Design review of a nanobody against a PH domain-containing protein from Meloidogyne javanica

Target sequence: MSSLIKEGFIQRYKAGFLISNKWKSNYVVLYSDSTLAFFNNRGDGRPVETIYLKNVVPYTCVGFMCDRMPVRRPSLPQGVAVQRLVGIGMDPQASKVHWILFPSEQIL

Starting nanobody: QVQLVESGGGLVQAGDSLRVSCAGSGFNFGNLDFGWFRQAPGKEREFVASISVYGSTEYADSVRGRFTISRDNAESMMYLQMNSLKPEDTAVYYCAAGLIIFSSATSEESYQYWGQGTQVTVSS

In silico complex, binder last:
């Protein structure tokens, strides 16, 4: 059985919205089986997105390394350090990327 | 296919130095965080040291000041320089790779890929 390892609030990029804020809060849970589950709200019963990290770690970039991905990273909110950014590419060509901002550079 | 291979273990005397190495292949070495863990006979595997993609390091208290972790992204190598070795350092040393931003540098769950281990034996 998988167990909860870590959880918390992050911001996930929502492309294609007409609203002024393209970064949306999600509650994220990391499980022991390398599953990363995203929820719109803490306490929701069903995730809106699930990622199996073991399959995508080779295509994932953190911080300034995101500029080396085969696709352009989104603009960051004013005053946000790029070290908070993670781009989870879903394949080697990064045809789909989940962009995440962590609350700080020191997510230990 | 992601691979990590440790080397450089061996038998040394207390007080000696030894460098163990970890070679990575099948991924972009510069994109990942790395750690060293060790397991002595009959004990749980424990954190030794980590180095982030930014070069930030962390050490277990038992090795701080004696061990130094480093990485060479151009050569796809990570190293653990072990000085002033003690019999208590005797263990199988494992290198590990992953992304610590999702959890912590000291948690095994942060590391998705692991080497086979290299034996370090420190005689008194």

The site was largely hydrophobic. In the starting model, the binder's CDR3 placed Phe102 against target Leu36, Leu53, Ile88 and the target's own Phe102, while binder Ile101 met target Val86, Phe102 and Ile107. CDR2 lay along target Val62 to Phe64, and binder Gln112 and Tyr113 sat by target Lys54 and Val57. Numbering is sequential along each chain and follows no antibody scheme.

All structures and binding outcomes here were predicted by computer, and none was measured. Each mutant was made from the best design so far, called the template, and compared with it.

1. With the starting design as the baseline, Ser103Pro lowered predicted affinity for the target. In CDR3, Ser103 had made a backbone hydrogen bond to target Lys6, and the mutant could not be placed reliably on the target. Proline lacks an amide hydrogen and restricts the backbone, so it may have disturbed the loop geometry behind that bond. Ser103 stayed.

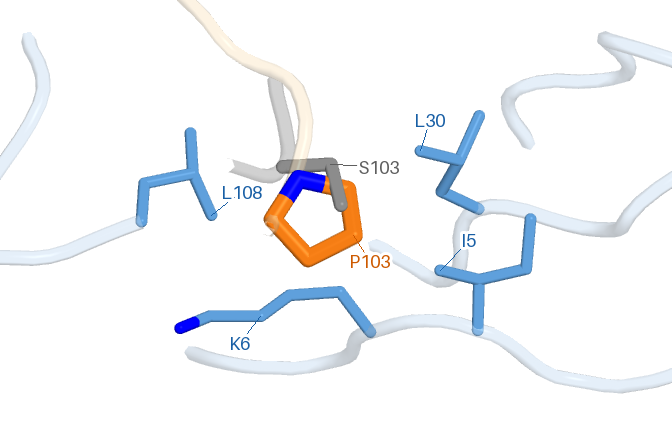
Ser103Pro near target Ile5, Lys6 and Leu30, with the old side chain in gray, the new one in orange and target residues in blue. Only one of the repeated predictions is pictured each time, with dashes for its possible hydrogen bonds; the text follows the consensus of the predictions, so the two can differ.

2. For Asn31Ala, the predicted effect on binding was favorable. In CDR1, Asn31 had only grazed target Pro58, Thr60, Cys61 and Met65. Alanine still brushed all but Pro58, which binder Tyr113 now contacted. The benefit may have come from removing a polar amide from a fairly nonpolar rim, or from that shift in packing. Ala31 entered the template.

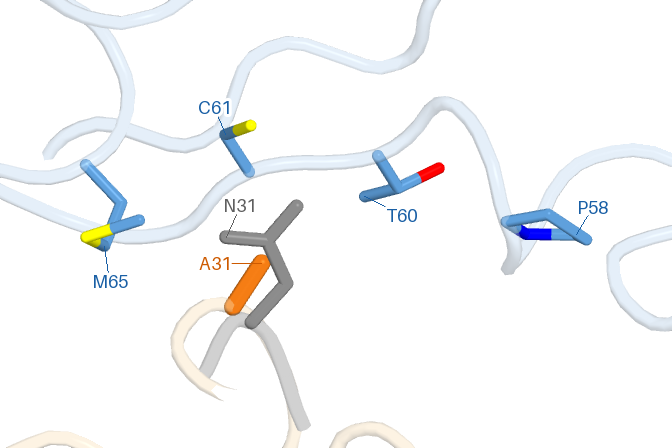
Asn31Ala beside target Pro58, Thr60, Cys61 and Met65.

3. When the binder took on Ala31Asp, the result was a large loss of predicted binding. Alanine had lightly touched target Thr60, Cys61 and Met65, whereas aspartate left the binding mode uncertain. A carboxylate is costly to strip of water, and these neighbors probably offered little compensation. Ala31 was retained.

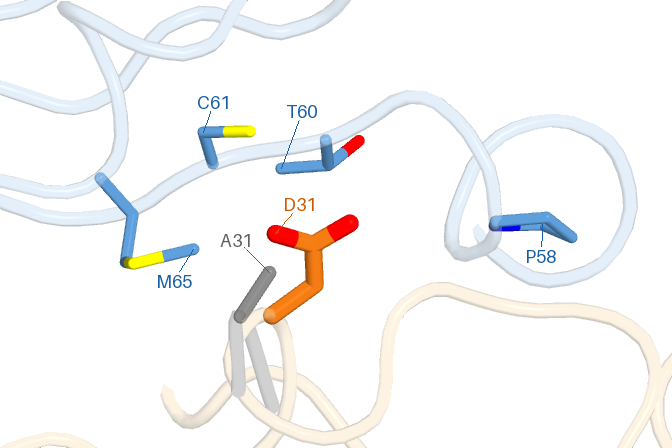
Ala31Asp laid onto the template's pose, near target Pro58, Thr60, Cys61 and Met65.

4. The Phe102Tyr mutant had far lower computed affinity than the template. This CDR3 ring had nestled among target Leu36, Leu53, Val86, Ile88 and Phe102, and no dependable complex emerged with tyrosine. The added hydroxyl presumably found neither room nor a hydrogen-bond partner in so nonpolar a pocket. The change was dropped.

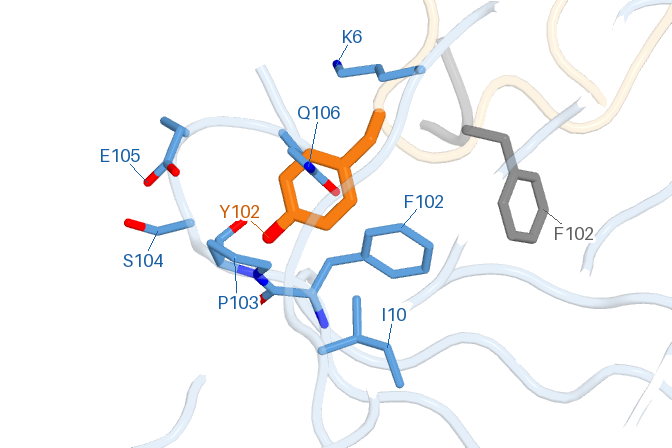
Binder Phe102Tyr laid onto the template's pose, with target Lys6, Ile10 and Phe102 to Gln106.

5. Swapped into the template, Tyr54Thr did not appreciably alter predicted binding. In CDR2, Tyr54 had rested against target Val62, Phe64 and Gln83 and hydrogen-bonded to the backbone of Gly63. Threonine kept only Phe64, while binder Val53 moved from target Val62 to Phe64. Tyrosine's extra contacts apparently brought little net benefit, or the repacking offset their loss. The template kept Tyr54.

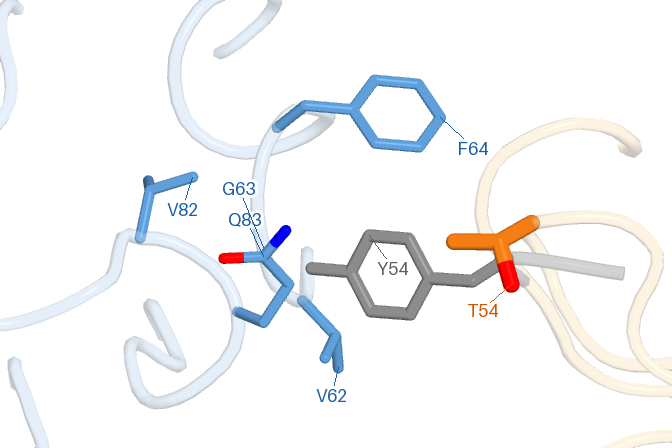
Tyr54Thr beside target Val62, Gly63, Phe64 and Gln83.

6. Relative to the template, Phe102Leu lowered modelled affinity. Leucine still reached target Leu36, Leu53 and Phe102 but lost Val86 and Ile88, and binder Val53 came away from target Val62. Hydrophobicity alone seemed insufficient, since the smaller, branched side chain filled less of the pocket than the ring had. Phenylalanine stayed.

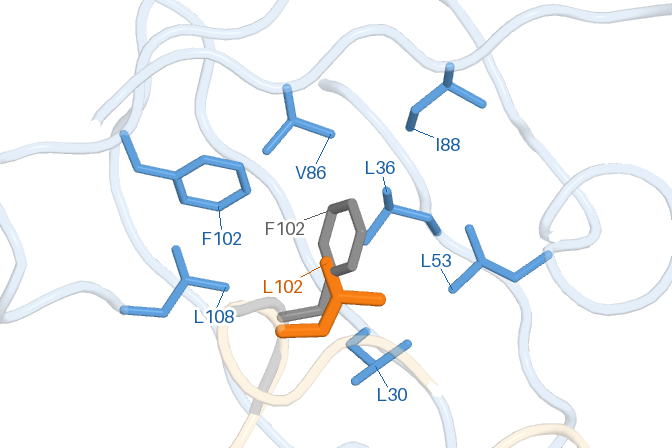
Binder Phe102Leu among target Leu36, Leu53, Val86, Ile88 and Phe102.

7. For Gln112His, the computed verdict on binding was favorable. Near the end of CDR3, histidine lay against target Lys54 and Val57 just as glutamine had, and binder Leu99 gained contact with Val57. The flat, less flexible ring may have helped seat the loop, although its own contacts did not explain the gain. His112 joined Ala31 in the template.

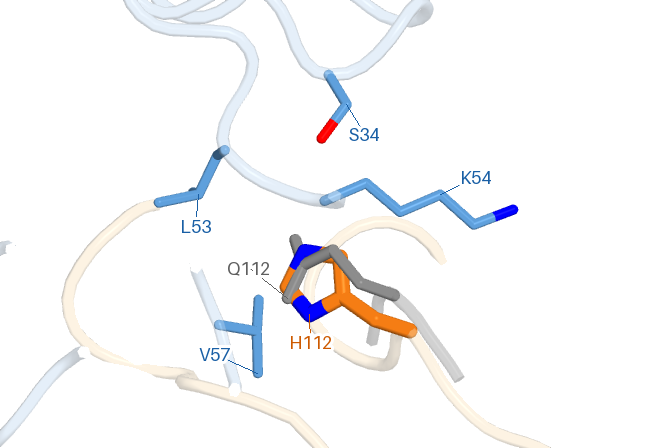
Gln112His beside target Ser34, Leu53, Lys54 and Val57.

8. Giving the updated template Phe102Tyr resulted in a large loss of predicted binding. Phenylalanine had still occupied the pocket formed by target Leu36, Leu53, Val86, Ile88 and Phe102, and the tyrosine mutant again had no trustworthy placement. The hydroxyl appeared just as unwelcome with binder His112 present, and the template was unchanged.

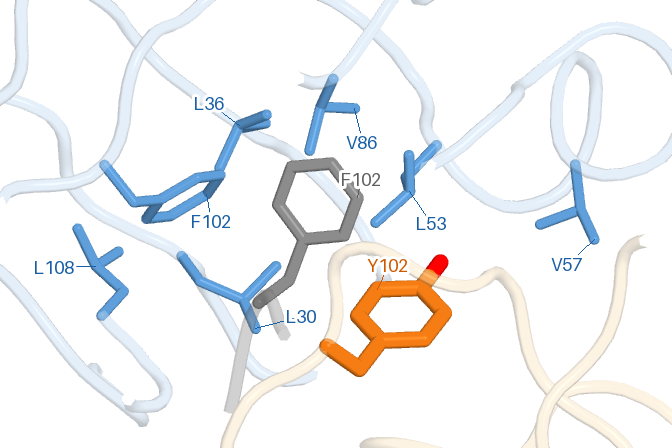
Binder Phe102Tyr laid onto the template's pose, among target Leu30, Leu36, Leu53, Val86 and Phe102.

9. The Ser103Glu mutant fell far below the template in predicted affinity. Serine's backbone had bonded to target Lys6, but the mutant's contacts could not be established. Although glutamate might in principle pair with a lysine, this result and the proline result together suggested that the position needed a small residue with an ordinary backbone. Ser103 was kept.

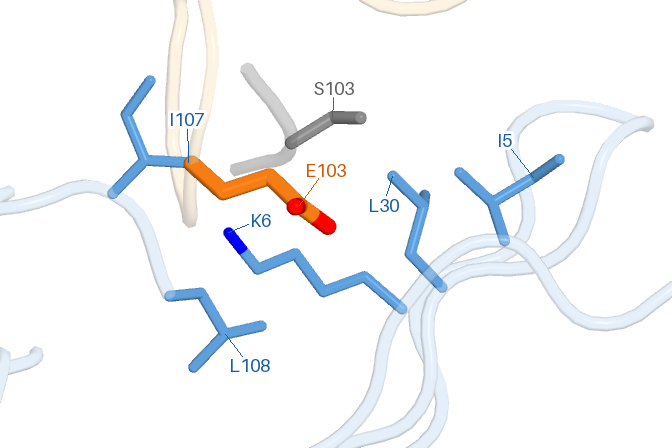
Ser103Glu laid onto the template's pose, near target Ile5, Lys6, Leu30 and Ile107.

10. Introduced into the template that now carried His112, Phe102Leu severely impaired modelled binding. Leucine had earlier held part of the ring's pocket, at target Leu36, Leu53 and Phe102, but this time no reliable complex was obtained. Underfilling remained a plausible cause, though the contacts did not explain the greater penalty. The change was discarded.

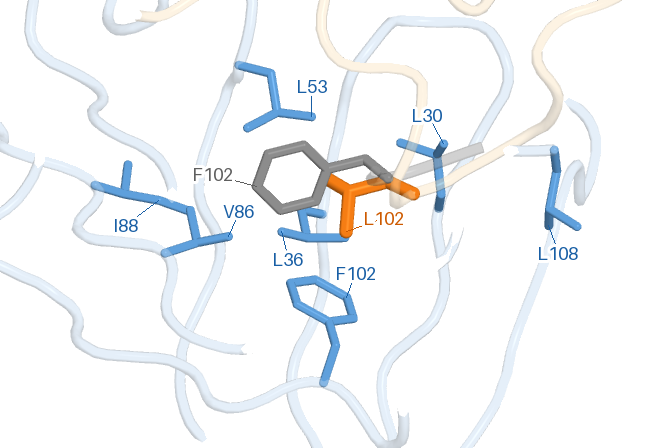
Binder Phe102Leu with target Leu30, Leu36, Leu53, Val86, Ile88 and Phe102.

11. With the template as the baseline, Ala31Tyr kept predicted affinity about level. Alanine by now only skimmed target Met65, while tyrosine pressed against Cys61, Met65 and Arg68. The rim evidently had room for a large ring, but the added contact may only have repaid the cost of ordering and desolvating it. Ala31 remained.

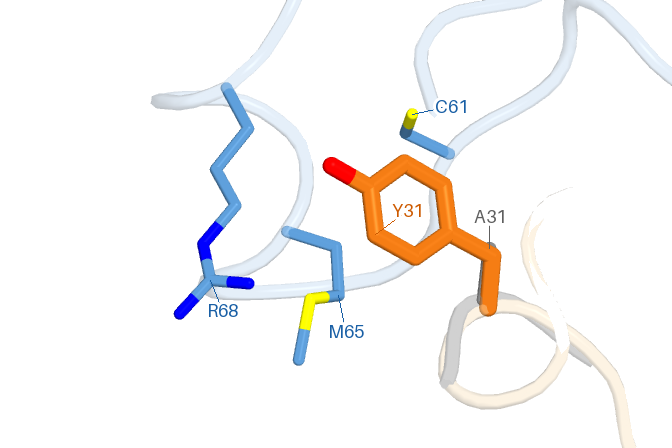
Ala31Tyr beside target Cys61, Met65 and Arg68.

12. For Ser104Leu, the predicted effect on binding was strongly unfavorable. Binder Ser104, in CDR3, had made no consistent contact with the target, and the mutant's placement was uncertain, so contacts did not account for the loss. A bulky side chain may have distorted the loop that presented binder Ile101 and Phe102. Serine stayed.

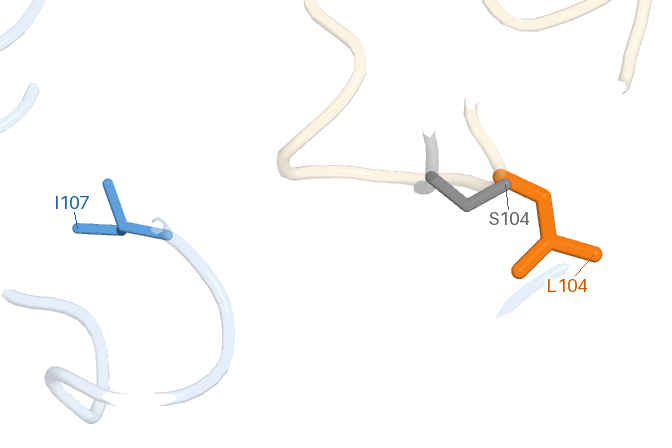
Binder Ser104Leu near target Ile107.

13. When the binder took on Tyr54Phe, predicted binding improved. In this template, tyrosine had hydrogen-bonded to the backbone of target Gly63 and Phe64 and leaned on Phe64 and Gln83. Phenylalanine gave up those bonds and lay across Val62, Gly63, Phe64 and Gln83, while binder His112 lost contact with target Lys54. The hydroxyl perhaps cost more to bury than its bonds returned, which could also explain why threonine had matched tyrosine. Phe54 was carried forward.

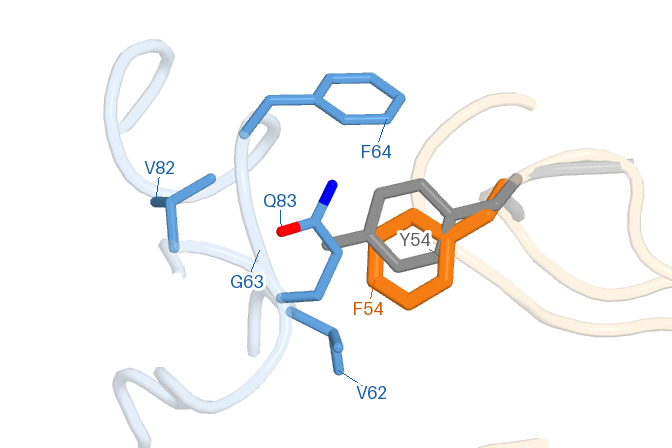
Tyr54Phe beside target Val62, Gly63, Phe64 and Gln83.

14. The Asn28Val mutant showed far lower computed affinity than the template. In CDR1, Asn28 had made only glancing contact with target Met65. Valine instead settled against target Pro58 and Tyr59, and binder His112 lost contact with target Leu53. The new packing may have drawn the binder into a less favorable position. Asn28 was retained.

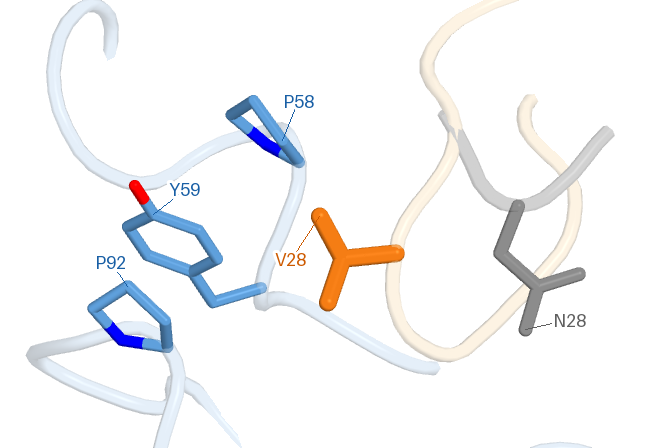
Asn28Val near target Pro58, Tyr59 and Pro92, with the template laid onto the mutant's pose.

15. Swapped into the template, Phe54Val impaired predicted binding. Where the ring had spanned target Val62, Gly63, Phe64 and Gln83, valine reached only Phe64. Binder Val53 shifted from target Val62 to Phe64, and binder His112 from target Leu53 to Lys54. Like the similarly shaped threonine, valine seemed too short to cover this patch. Phe54 stayed.

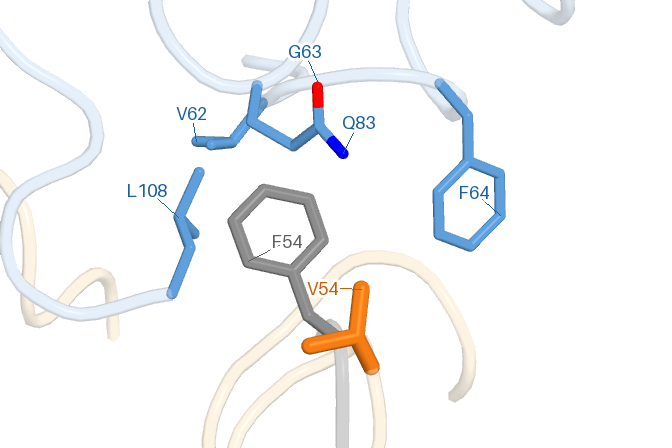
Phe54Val beside target Val62, Gly63, Phe64 and Gln83.

16. Against the template carrying Phe54, Phe102Tyr sharply lowered predicted affinity. The ring's packing with target Leu36, Leu53, Val86, Ile88 and Phe102 once more gave way to an uncertain binding mode. The gain in CDR2 apparently could not make up for a hydroxyl in this pocket, and the change was not kept.

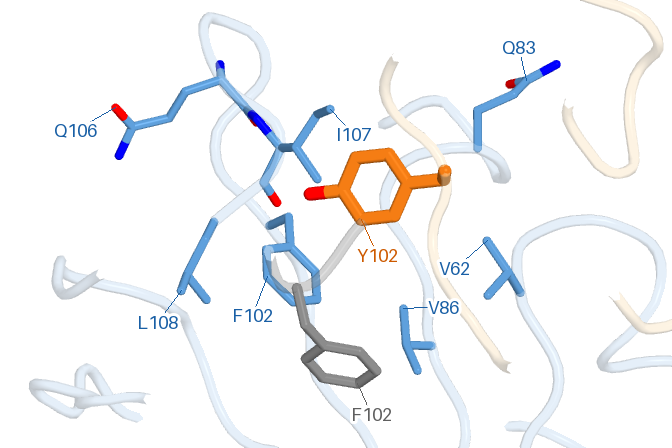
Binder Phe102Tyr laid onto the template's pose, with target Val62, Gln83, Val86, Phe102 and Ile107.

The best design overall was Asn31Ala + Tyr54Phe + Gln112His. It was predicted to bind far better than the starting nanobody, and its interface was modelled with confidence.

Final sequence: QVQLVESGGGLVQAGDSLRVSCAGSGFNFGALDFGWFRQAPGKEREFVASISVFGSTEYADSVRGRFTISRDNAESMMYLQMNSLKPEDTAVYYCAAGLIIFSSATSEESYHYWGQGTQVTVSS

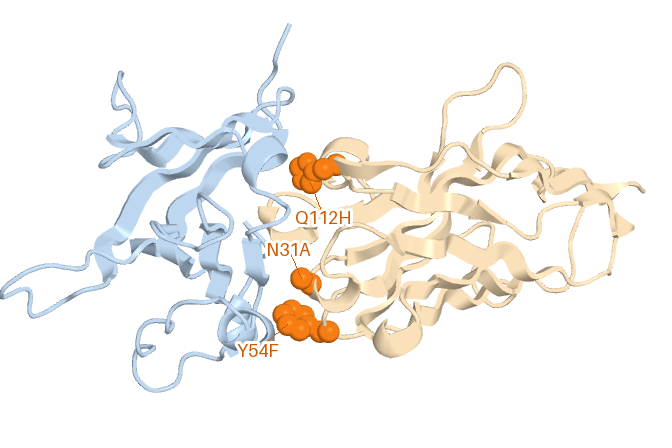
The whole final complex, with the target in pale blue, the binder in pale orange and the side chains that differ from the start as orange spheres.

The predictions favored a mainly hydrophobic interface built around two binder phenylalanines. Phe102 filled the pocket of target Leu36, Leu53, Val86, Ile88 and Phe102, where tyrosine and leucine fared worse every time. Phe54 covered target Val62 to Phe64 and Gln83, and was preferred to both tyrosine and valine. Binder Val53, Leu99, Ile101, Glu109 and Tyr113 supplied further packing but were never varied, so their preferences remained unknown.

Around that core, the predictions favored histidine at binder position 112, beside target Leu53 and Val57, and alanine at 31, where tyrosine did about as well. They also favored keeping Ser103, with its backbone bond to target Lys6, along with binder Ser104 and Asn28. The other binder changes to avoid were aspartate at 31, proline or glutamate at 103, leucine at 104 and valine at 28. Extra contacts at the CDR1 rim did not by themselves improve predicted binding.